Biochemist: The target is a helix-turn-helix transcriptional regulator from Gammaproteobacteria, with this sequence: MNLSYFSGFKIKALRLKENKNLQEVSEGLGITKTYLSLIENGKKKPSKKIIYKAAHYFSVPENSLVESSSFLQDLAKVADEIDLSDLIVAFEILSKKE

The starting minibinder is: MESPRERFIARLRELRERGNPAELIMLFNYVVQARFESASSEEREELRERVAKVQDDLEKLIQ

The predicted pose of the binder on its target:
Amino acid sequence: MNLSYFSGFKIKALRLKENKNLQEVSEGLGITKTYLSLIENGKKKPSKKIIYKAAHYFSVPENSLVESSSFLQDLAKVADEIDLSDLIVAFEILSKKE
Amino acid sequence: MESPRERFIARLRELRERGNPAELIMLFNYVVQARFESASSEEREELRERVAKVQDDLEKLIQ
Repeated sequence: MNLSYFSGFKIKALRLKENKNLQEVSEGLGITKTYLSLIENGKKKPSKKIIYKAAHYFSVPENSLVESSSFLQDLAKVADEIDLSDLIVAFEILSKKE
Repeated sequence: MESPRERFIARLRELRERGNPAELIMLFNYVVQARFESASSEEREELRERVAKVQDDLEKLIQ
């Protein structure tokens, strides 16, 4: 697993947790909305500078943006063996409040 | 004997029980969105509404 892409996904999770849109966060990080979208969707890896700025913007430790748990890494490997449609079903089930 | 899907669901439930639903979104984006965007136009069309709904539902869990 490439940890650089996980940093982008963590940034997206933090943005959503604070209920902020791409415009607000991209302005706070000093990057374009398009570039932030690419980072958050795993299309581009964030630079160390962007990780630093994101850590300060969201008030979190830098290492929380670069470390991925072994649990998440293991789940990603299991997912590689599962068809896309089955993955979607799994997330449909877990996305609902029970 | 559990199917791979059933085993994955059980693991996702463990992740959700940790009280951090933001990790569900992170994992969804990593394993589903990238594969969805790389899929054929035909497959994307078939799954687009389901993927979009899952994304919305996961975001509601955080908010």

Structural biologist: All the structures and binding changes here are computed predictions, not laboratory measurements.

Biochemist: What happens on changing the binder's aspartate 57 to asparagine and isoleucine 62 to valine?

Structural biologist: Both sit in its third helix, Asp57 against the target's Ser95, and Ile62 against Leu16 and Lys17. Predicted binding stays about the same. Asn57 still meets Ser95, so the charge seems dispensable, while the shorter Val62 keeps only Leu16. The starting design remains our baseline.

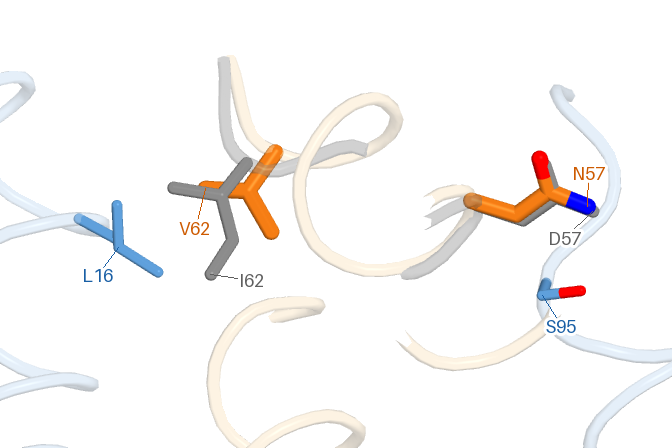
Isoleucine 62 to valine and aspartate 57 to asparagine near target Leu16 and Ser95, with the old binder overlaid on the new pose, old side chains gray, new ones orange and target residues blue. Each close-up shows one of several predicted models, with close polar atoms joined by dashes; some don't hold up in repeat predictions, and the text doesn't count them.

Biochemist: How about leucine 15 to methionine with aspartate 57 to tryptophan?

Structural biologist: Leu15, in the first helix, lies against the target's Phe71 and Leu72, and Asp57 against Ser95. The pair makes little predicted difference. Met15 trades Leu72 for Leu75, one greasy partner for another, and Trp57 adds Leu94 without evident benefit.

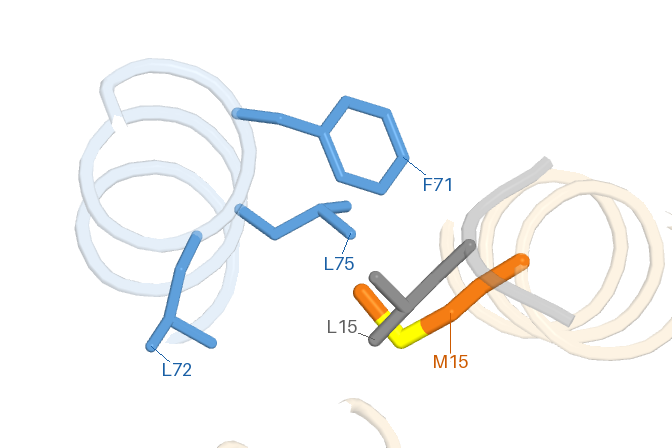
Leucine 15 to methionine, with target Phe71, Leu72 and Leu75.

Biochemist: And arginine 35 to lysine, in the second helix?

Structural biologist: Arg35 hydrogen-bonds to the target's backbone at Ala79 and Ile82 and rests on Leu84. Binding is expected to hold steady. Lys35 bonds to the backbone at Asp80 and Ile82 and touches Leu84 and Leu87, so either long, positive side chain seems able to serve.

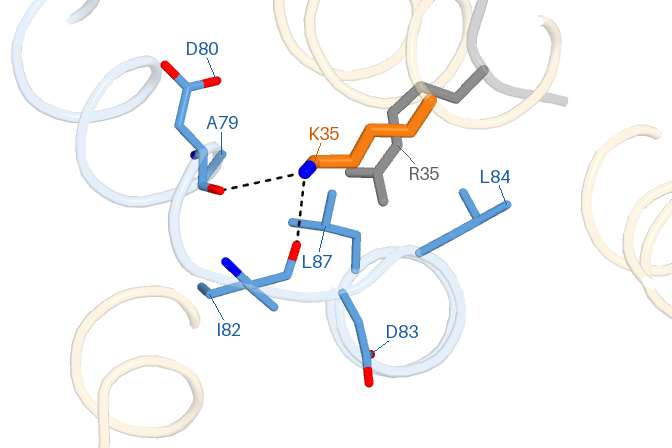
Arginine 35 to lysine, with target Ala79, Asp80, Ile82 and Leu84.

Biochemist: What about arginine 5 to phenylalanine and arginine 50 to alanine?

Structural biologist: Each forms a salt bridge with the target: Arg5 with Asp86, while touching Val89, and Arg50 with Glu92, while touching Ile88. The prediction hardly moves. Phe5 lies against Asp86 and Ala90, and Ala50 only grazes Ile88. Neither bridge appears essential in this design.

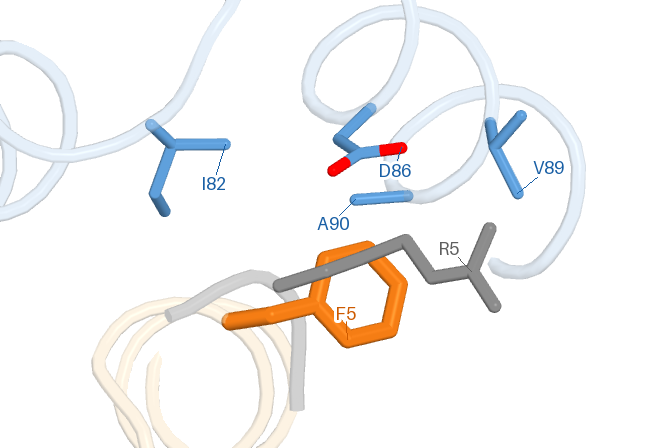
Arginine 5 to phenylalanine, with target Asp86, Val89 and Ala90.

Biochemist: What does isoleucine 9 to tyrosine do?

Structural biologist: Ile9, in the first helix, contacts the target's Ala90. Predicted binding is essentially unchanged. The larger ring also reaches Ile93 and Leu94, so there seems to be room here but little reward for filling it.

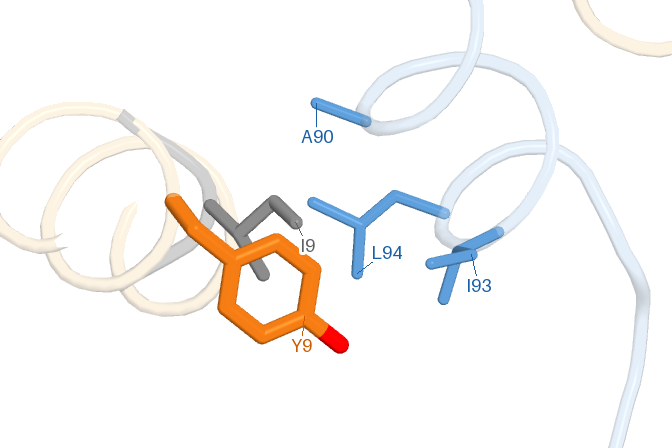
Isoleucine 9 to tyrosine, with target Ala90, Ile93 and Leu94.

Biochemist: Take glutamate 23 to aspartate with glutamate 37 to arginine.

Structural biologist: In the second helix, Glu23 touches the target's Leu72 and Glu37 forms a salt bridge with Lys43. The variant is predicted to bind much like the baseline. Asp23 keeps Leu72, while Arg37 loses the bridge and just brushes Asn41, suggesting that this charge pair contributes little.

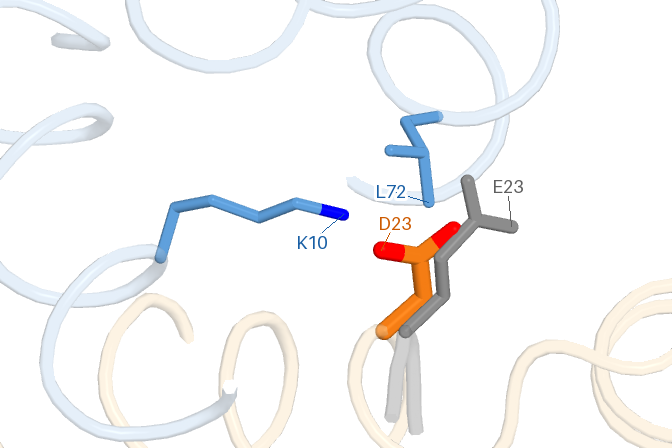
Glutamate 23 to aspartate, with target Lys10 and Leu72.

Biochemist: And arginine 18 to lysine plus leucine 61 to methionine?

Structural biologist: Arg18 skims the target's Ser69 and Phe71, and Leu61, near the binder's end, meets Ser95 and Lys97. No real shift in binding is predicted. Lys18 still skims Phe71 and Met61 keeps Ser95, as might be expected of conservative changes at the margins. The baseline is still the starting design.

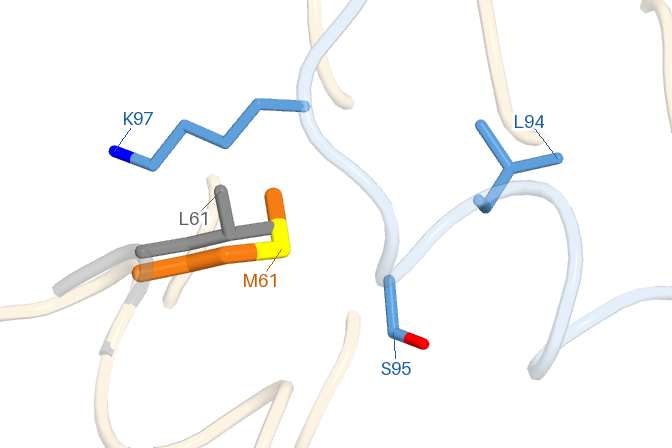
Leucine 61 to methionine, with target Leu94, Ser95 and Lys97.

Biochemist: What about leucine 27 to isoleucine and valine 32 to methionine?

Structural biologist: Both belong to the second helix. Leu27 contacts the target's Leu75, Ala76 and Phe91, and Val32 contacts Leu87 and Phe91. Together the changes are predicted to strengthen binding, and this becomes the baseline. Ile27 sits against Leu72, Leu75 and Phe91, while Met32 extends to Leu84 and Ile88. The pair probably fits this hydrophobic surface better, though the credit can't be divided.

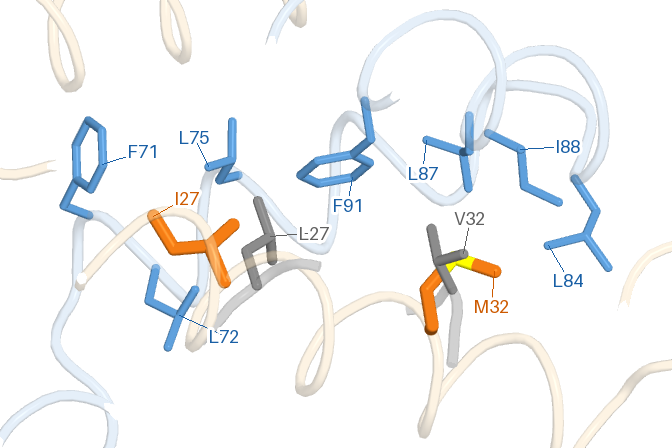
Leucine 27 to isoleucine and valine 32 to methionine, with target Leu72, Leu75, Leu84, Ile88 and Phe91.

Biochemist: On that baseline, how does arginine 16 to asparagine fare?

Structural biologist: From the first helix, Arg16 hydrogen-bonds to the target's backbone at Leu94 and Lys96 and forms a salt bridge with Glu98. Predicted binding stays level. Asn16 makes no lasting contact, so those bonds to the target's tail may be worth little, perhaps because water competes for them.

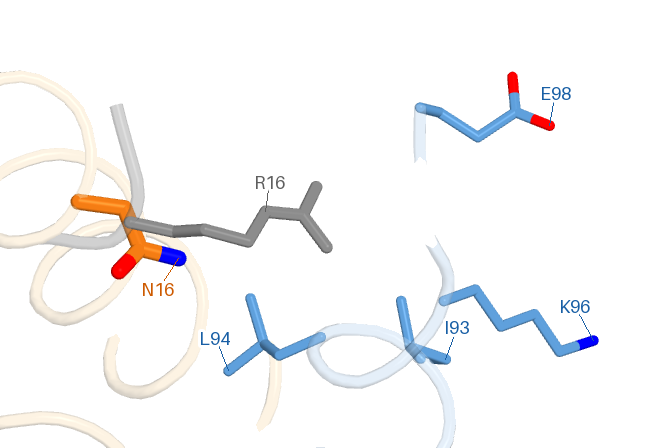
Arginine 16 to asparagine, with target Leu94, Lys96 and Glu98.

Biochemist: And phenylalanine 28 to isoleucine?

Structural biologist: Phe28, in the second helix, rests against the target's Phe91. This change is predicted to weaken binding sharply. Ile28 still touches Phe91, but the neighboring Ile27 loses it. The contacts alone don't explain so large a drop; plausibly a flat aromatic ring supports this packing in a way that a branched side chain cannot.

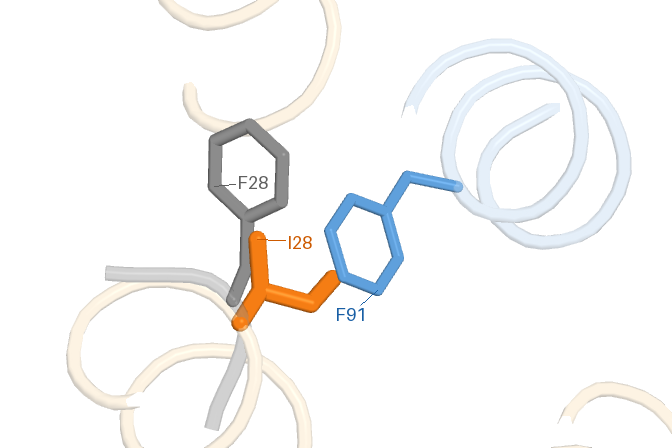
Phenylalanine 28 to isoleucine, with target Phe91.

Biochemist: What comes of methionine 32 to tryptophan with phenylalanine 36 to leucine?

Structural biologist: Met32 covers the target's Leu84 and Ile88, and Phe36, a helical turn away, also meets Leu84. The prediction is for weaker binding. Trp32 keeps both partners, but Leu36 has no stable contact and the binder's Ile27 again loses Phe91. Either the bulky tryptophan or the missing phenylalanine could be responsible.

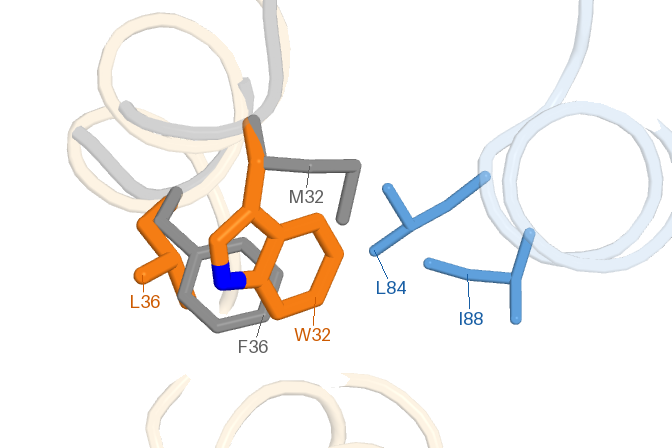
Methionine 32 to tryptophan and phenylalanine 36 to leucine, with target Leu84 and Ile88.

Biochemist: How about proline 4 to arginine and arginine 50 to methionine?

Structural biologist: Pro4, early in the first helix, touches the target's Glu81 and Ile82, while Arg50 has Ile88 and its bridge to Glu92. Predicted binding weakens greatly. Arg4 gains a bridge to Glu81 but gives up Ile82, and Met50 keeps only Ile88. The new charge pair evidently doesn't make up for what is lost, which may include proline's shaping of the helix start.

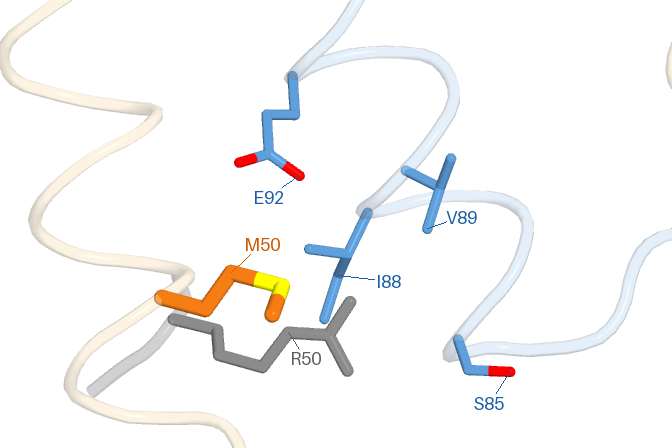
Arginine 50 to methionine, with target Ile88 and Glu92.

Biochemist: And arginine 50 to methionine paired with leucine 58 to valine?

Structural biologist: Arg50 has those same partners, and Leu58, further along the third helix, touches the target's Ser95. This is predicted to weaken binding severely, and the binder has no reliable placement from which to read contacts. Met50 is a suspect, being common to both variants, but it never appears alone. Alanine was tolerated there on the earlier baseline, so the lost bridge is an incomplete explanation.

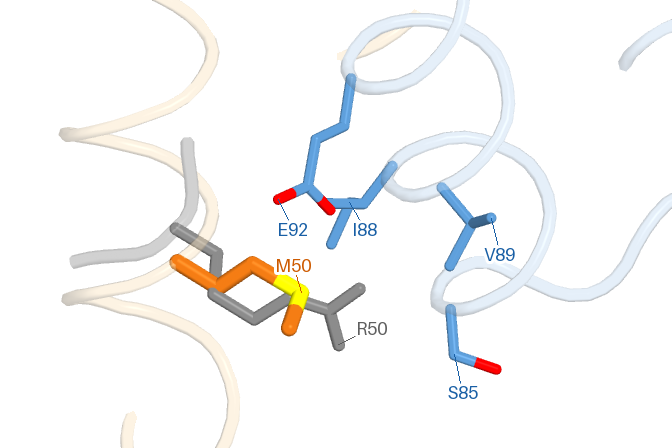
Arginine 50 to methionine, with target Ser85, Ile88, Val89 and Glu92.

Biochemist: What does alanine 22 to isoleucine do?

Structural biologist: Ala22, early in the second helix, scarcely reaches the target's Ala13 and Lys17. The change is predicted to strengthen binding and joins the baseline. Ile22 settles against Lys10, Ala13 and Lys17. It likely fills space that alanine leaves open, with the hydrocarbon stems of the lysines providing a nonpolar surface.

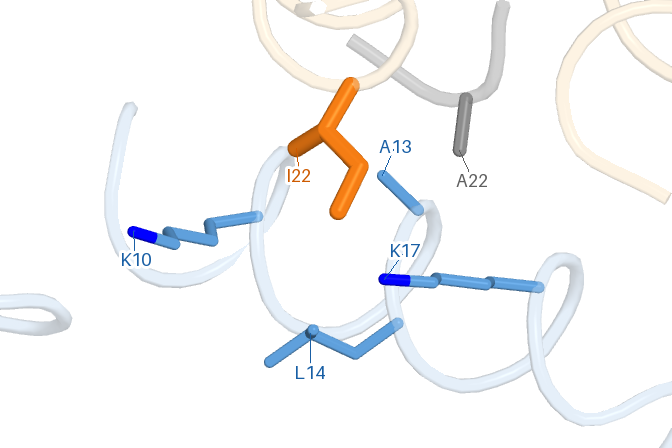
Alanine 22 to isoleucine, with target Lys10, Ala13 and Lys17.

Biochemist: Then what about arginine 11 to tyrosine with isoleucine 62 to aspartate?

Structural biologist: Arg11, in the first helix, leans on the target's Leu75, and Ile62 now covers Ala13, Leu16 and Lys17. Much weaker binding is predicted. Tyr11 spreads across Phe71, Leu75 and Val78, but Asp62 retains just a glancing contact with Lys17. Since valine was tolerated at 62, putting a charge on that nonpolar patch is a plausible cause, though Tyr11 may contribute.

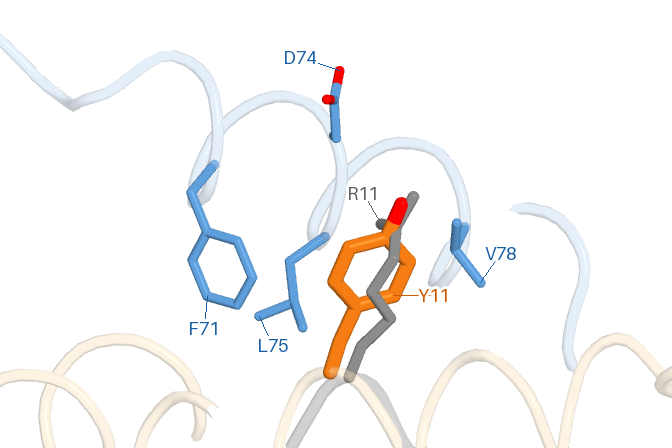
Arginine 11 to tyrosine, with target Phe71, Leu75 and Val78.

Biochemist: And methionine 26 to valine with phenylalanine 28 to tyrosine?

Structural biologist: Met26 contacts the target's Phe6, Phe9 and Lys10, and Phe28 contacts Phe91. The pair is predicted to strengthen binding, so both enter the baseline. Each keeps its partners, while the binder's Ile27 gains Phe6, Tyr30 gains Phe9 and Met32 regains Leu84. Compact valine may let the helix sit closer, and tyrosine preserves the ring that isoleucine lacked, but neither change is seen alone.

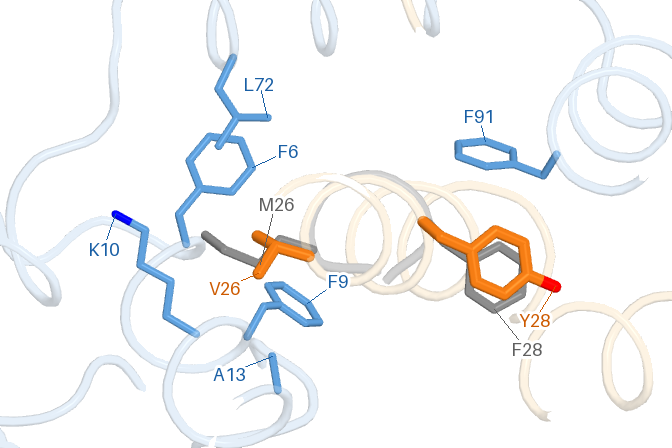
Methionine 26 to valine and phenylalanine 28 to tyrosine, with target Phe6, Phe9, Lys10 and Phe91.

Biochemist: How does asparagine 29 to glutamate fare with valine 54 to threonine?

Structural biologist: Asn29 touches the target's Phe9, and Val54, in the third helix, touches Phe91 and Glu92. These changes are predicted to weaken binding. Glu29 adds a salt bridge to Lys12, but Thr54 keeps only Phe91, and the binder's Met32 loses Leu84 and Ile88. Disturbed hydrophobic packing may outweigh the added bridge.

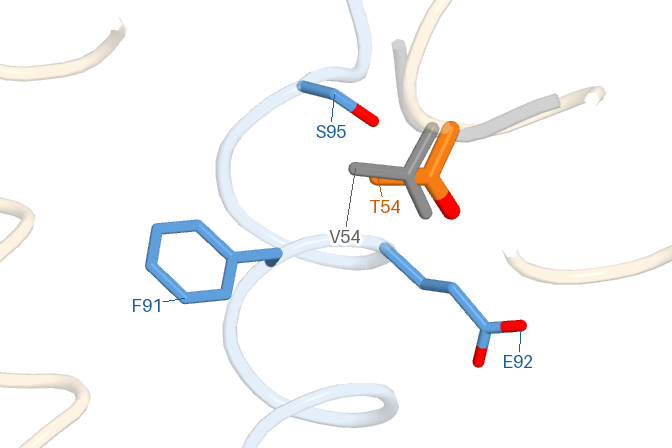
Valine 54 to threonine, with target Phe91 and Glu92.

Biochemist: What about arginine 5 to phenylalanine together with arginine 11 to leucine?

Structural biologist: Arg5 has the target's Val89 and its bridge to Asp86, and Arg11 has Leu75. Binding is expected to weaken. Phe5 meets Asp86 and Ala90 without the bridge, and Leu11 meets Phe71 and Leu75. Phe5 was tolerated earlier, which casts some suspicion on replacing Arg11, but the baseline differs and the contacts don't settle it.

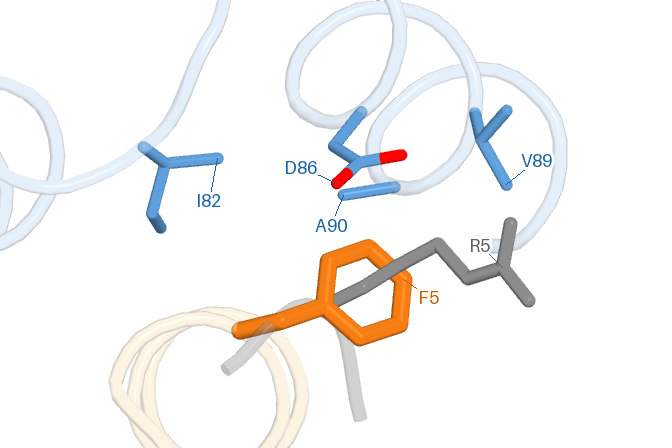
Arginine 5 to phenylalanine, with target Ile82, Asp86, Val89 and Ala90.

Biochemist: And methionine 32 to valine with valine 54 to threonine?

Structural biologist: Met32 lies on the target's Leu84 and Ile88, and Val54 on Phe91 and Glu92. Here predicted binding weakens dramatically. Both new residues touch only Phe91. The drop exceeds that of the other Thr54 variant, which fits methionine's reach being valuable, although threonine's polar hydroxyl beside Phe91 may also hurt.

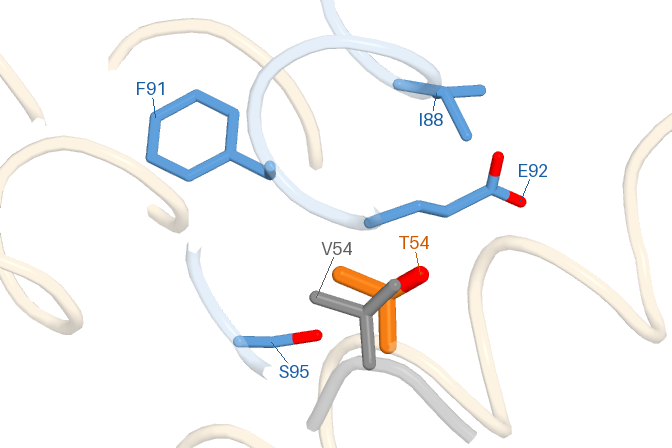
Valine 54 to threonine, with target Ile88, Phe91 and Glu92.

Biochemist: Which design comes out best overall?

Structural biologist: The one carrying Ile22, Val26, Ile27, Tyr28 and Met32, all in the second helix. It has a confidently modelled interface and is predicted to bind far more strongly than the start. Its sequence is: MESPRERFIARLRELRERGNPIELIVIYNYVMQARFESASSEEREELRERVAKVQDDLEKLIQ

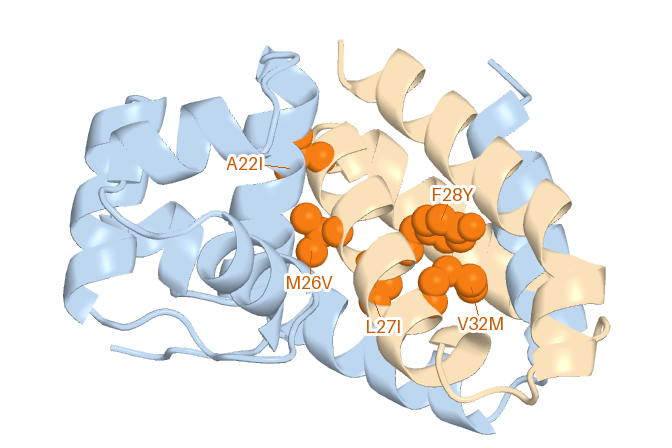
The final complex, with the target pale blue, the binder pale orange and side chains that differ from the start as orange spheres.

Biochemist: So what does this target want from a binder?

Structural biologist: The predictions favor well-fitted hydrophobic packing. Around the target's Leu75, Phe91 and Leu94, the binder supplies Phe8, Leu12, Ile27 and a residue at 28 that appears to need an aromatic ring. The target's Leu84 and Ile88 suit a long, flexible methionine at 32, with Phe36 and Leu47 nearby. The target's stretch from Phe6 to Lys17 takes isoleucine at 22, valine at 26, Tyr30 and a nonpolar residue at 62. Arginine or lysine at 35 can bond to the target's backbone.

The clearest thing to avoid is trading the ring at 28 for a branched side chain. Paired changes also argue, less firmly, against valine or tryptophan at 32, methionine at 50, threonine at 54, aspartate at 62, and replacing Pro4, Arg11, Phe36 or Leu58. Several salt bridges can go at little predicted cost, and adding one is no evident substitute for close nonpolar packing.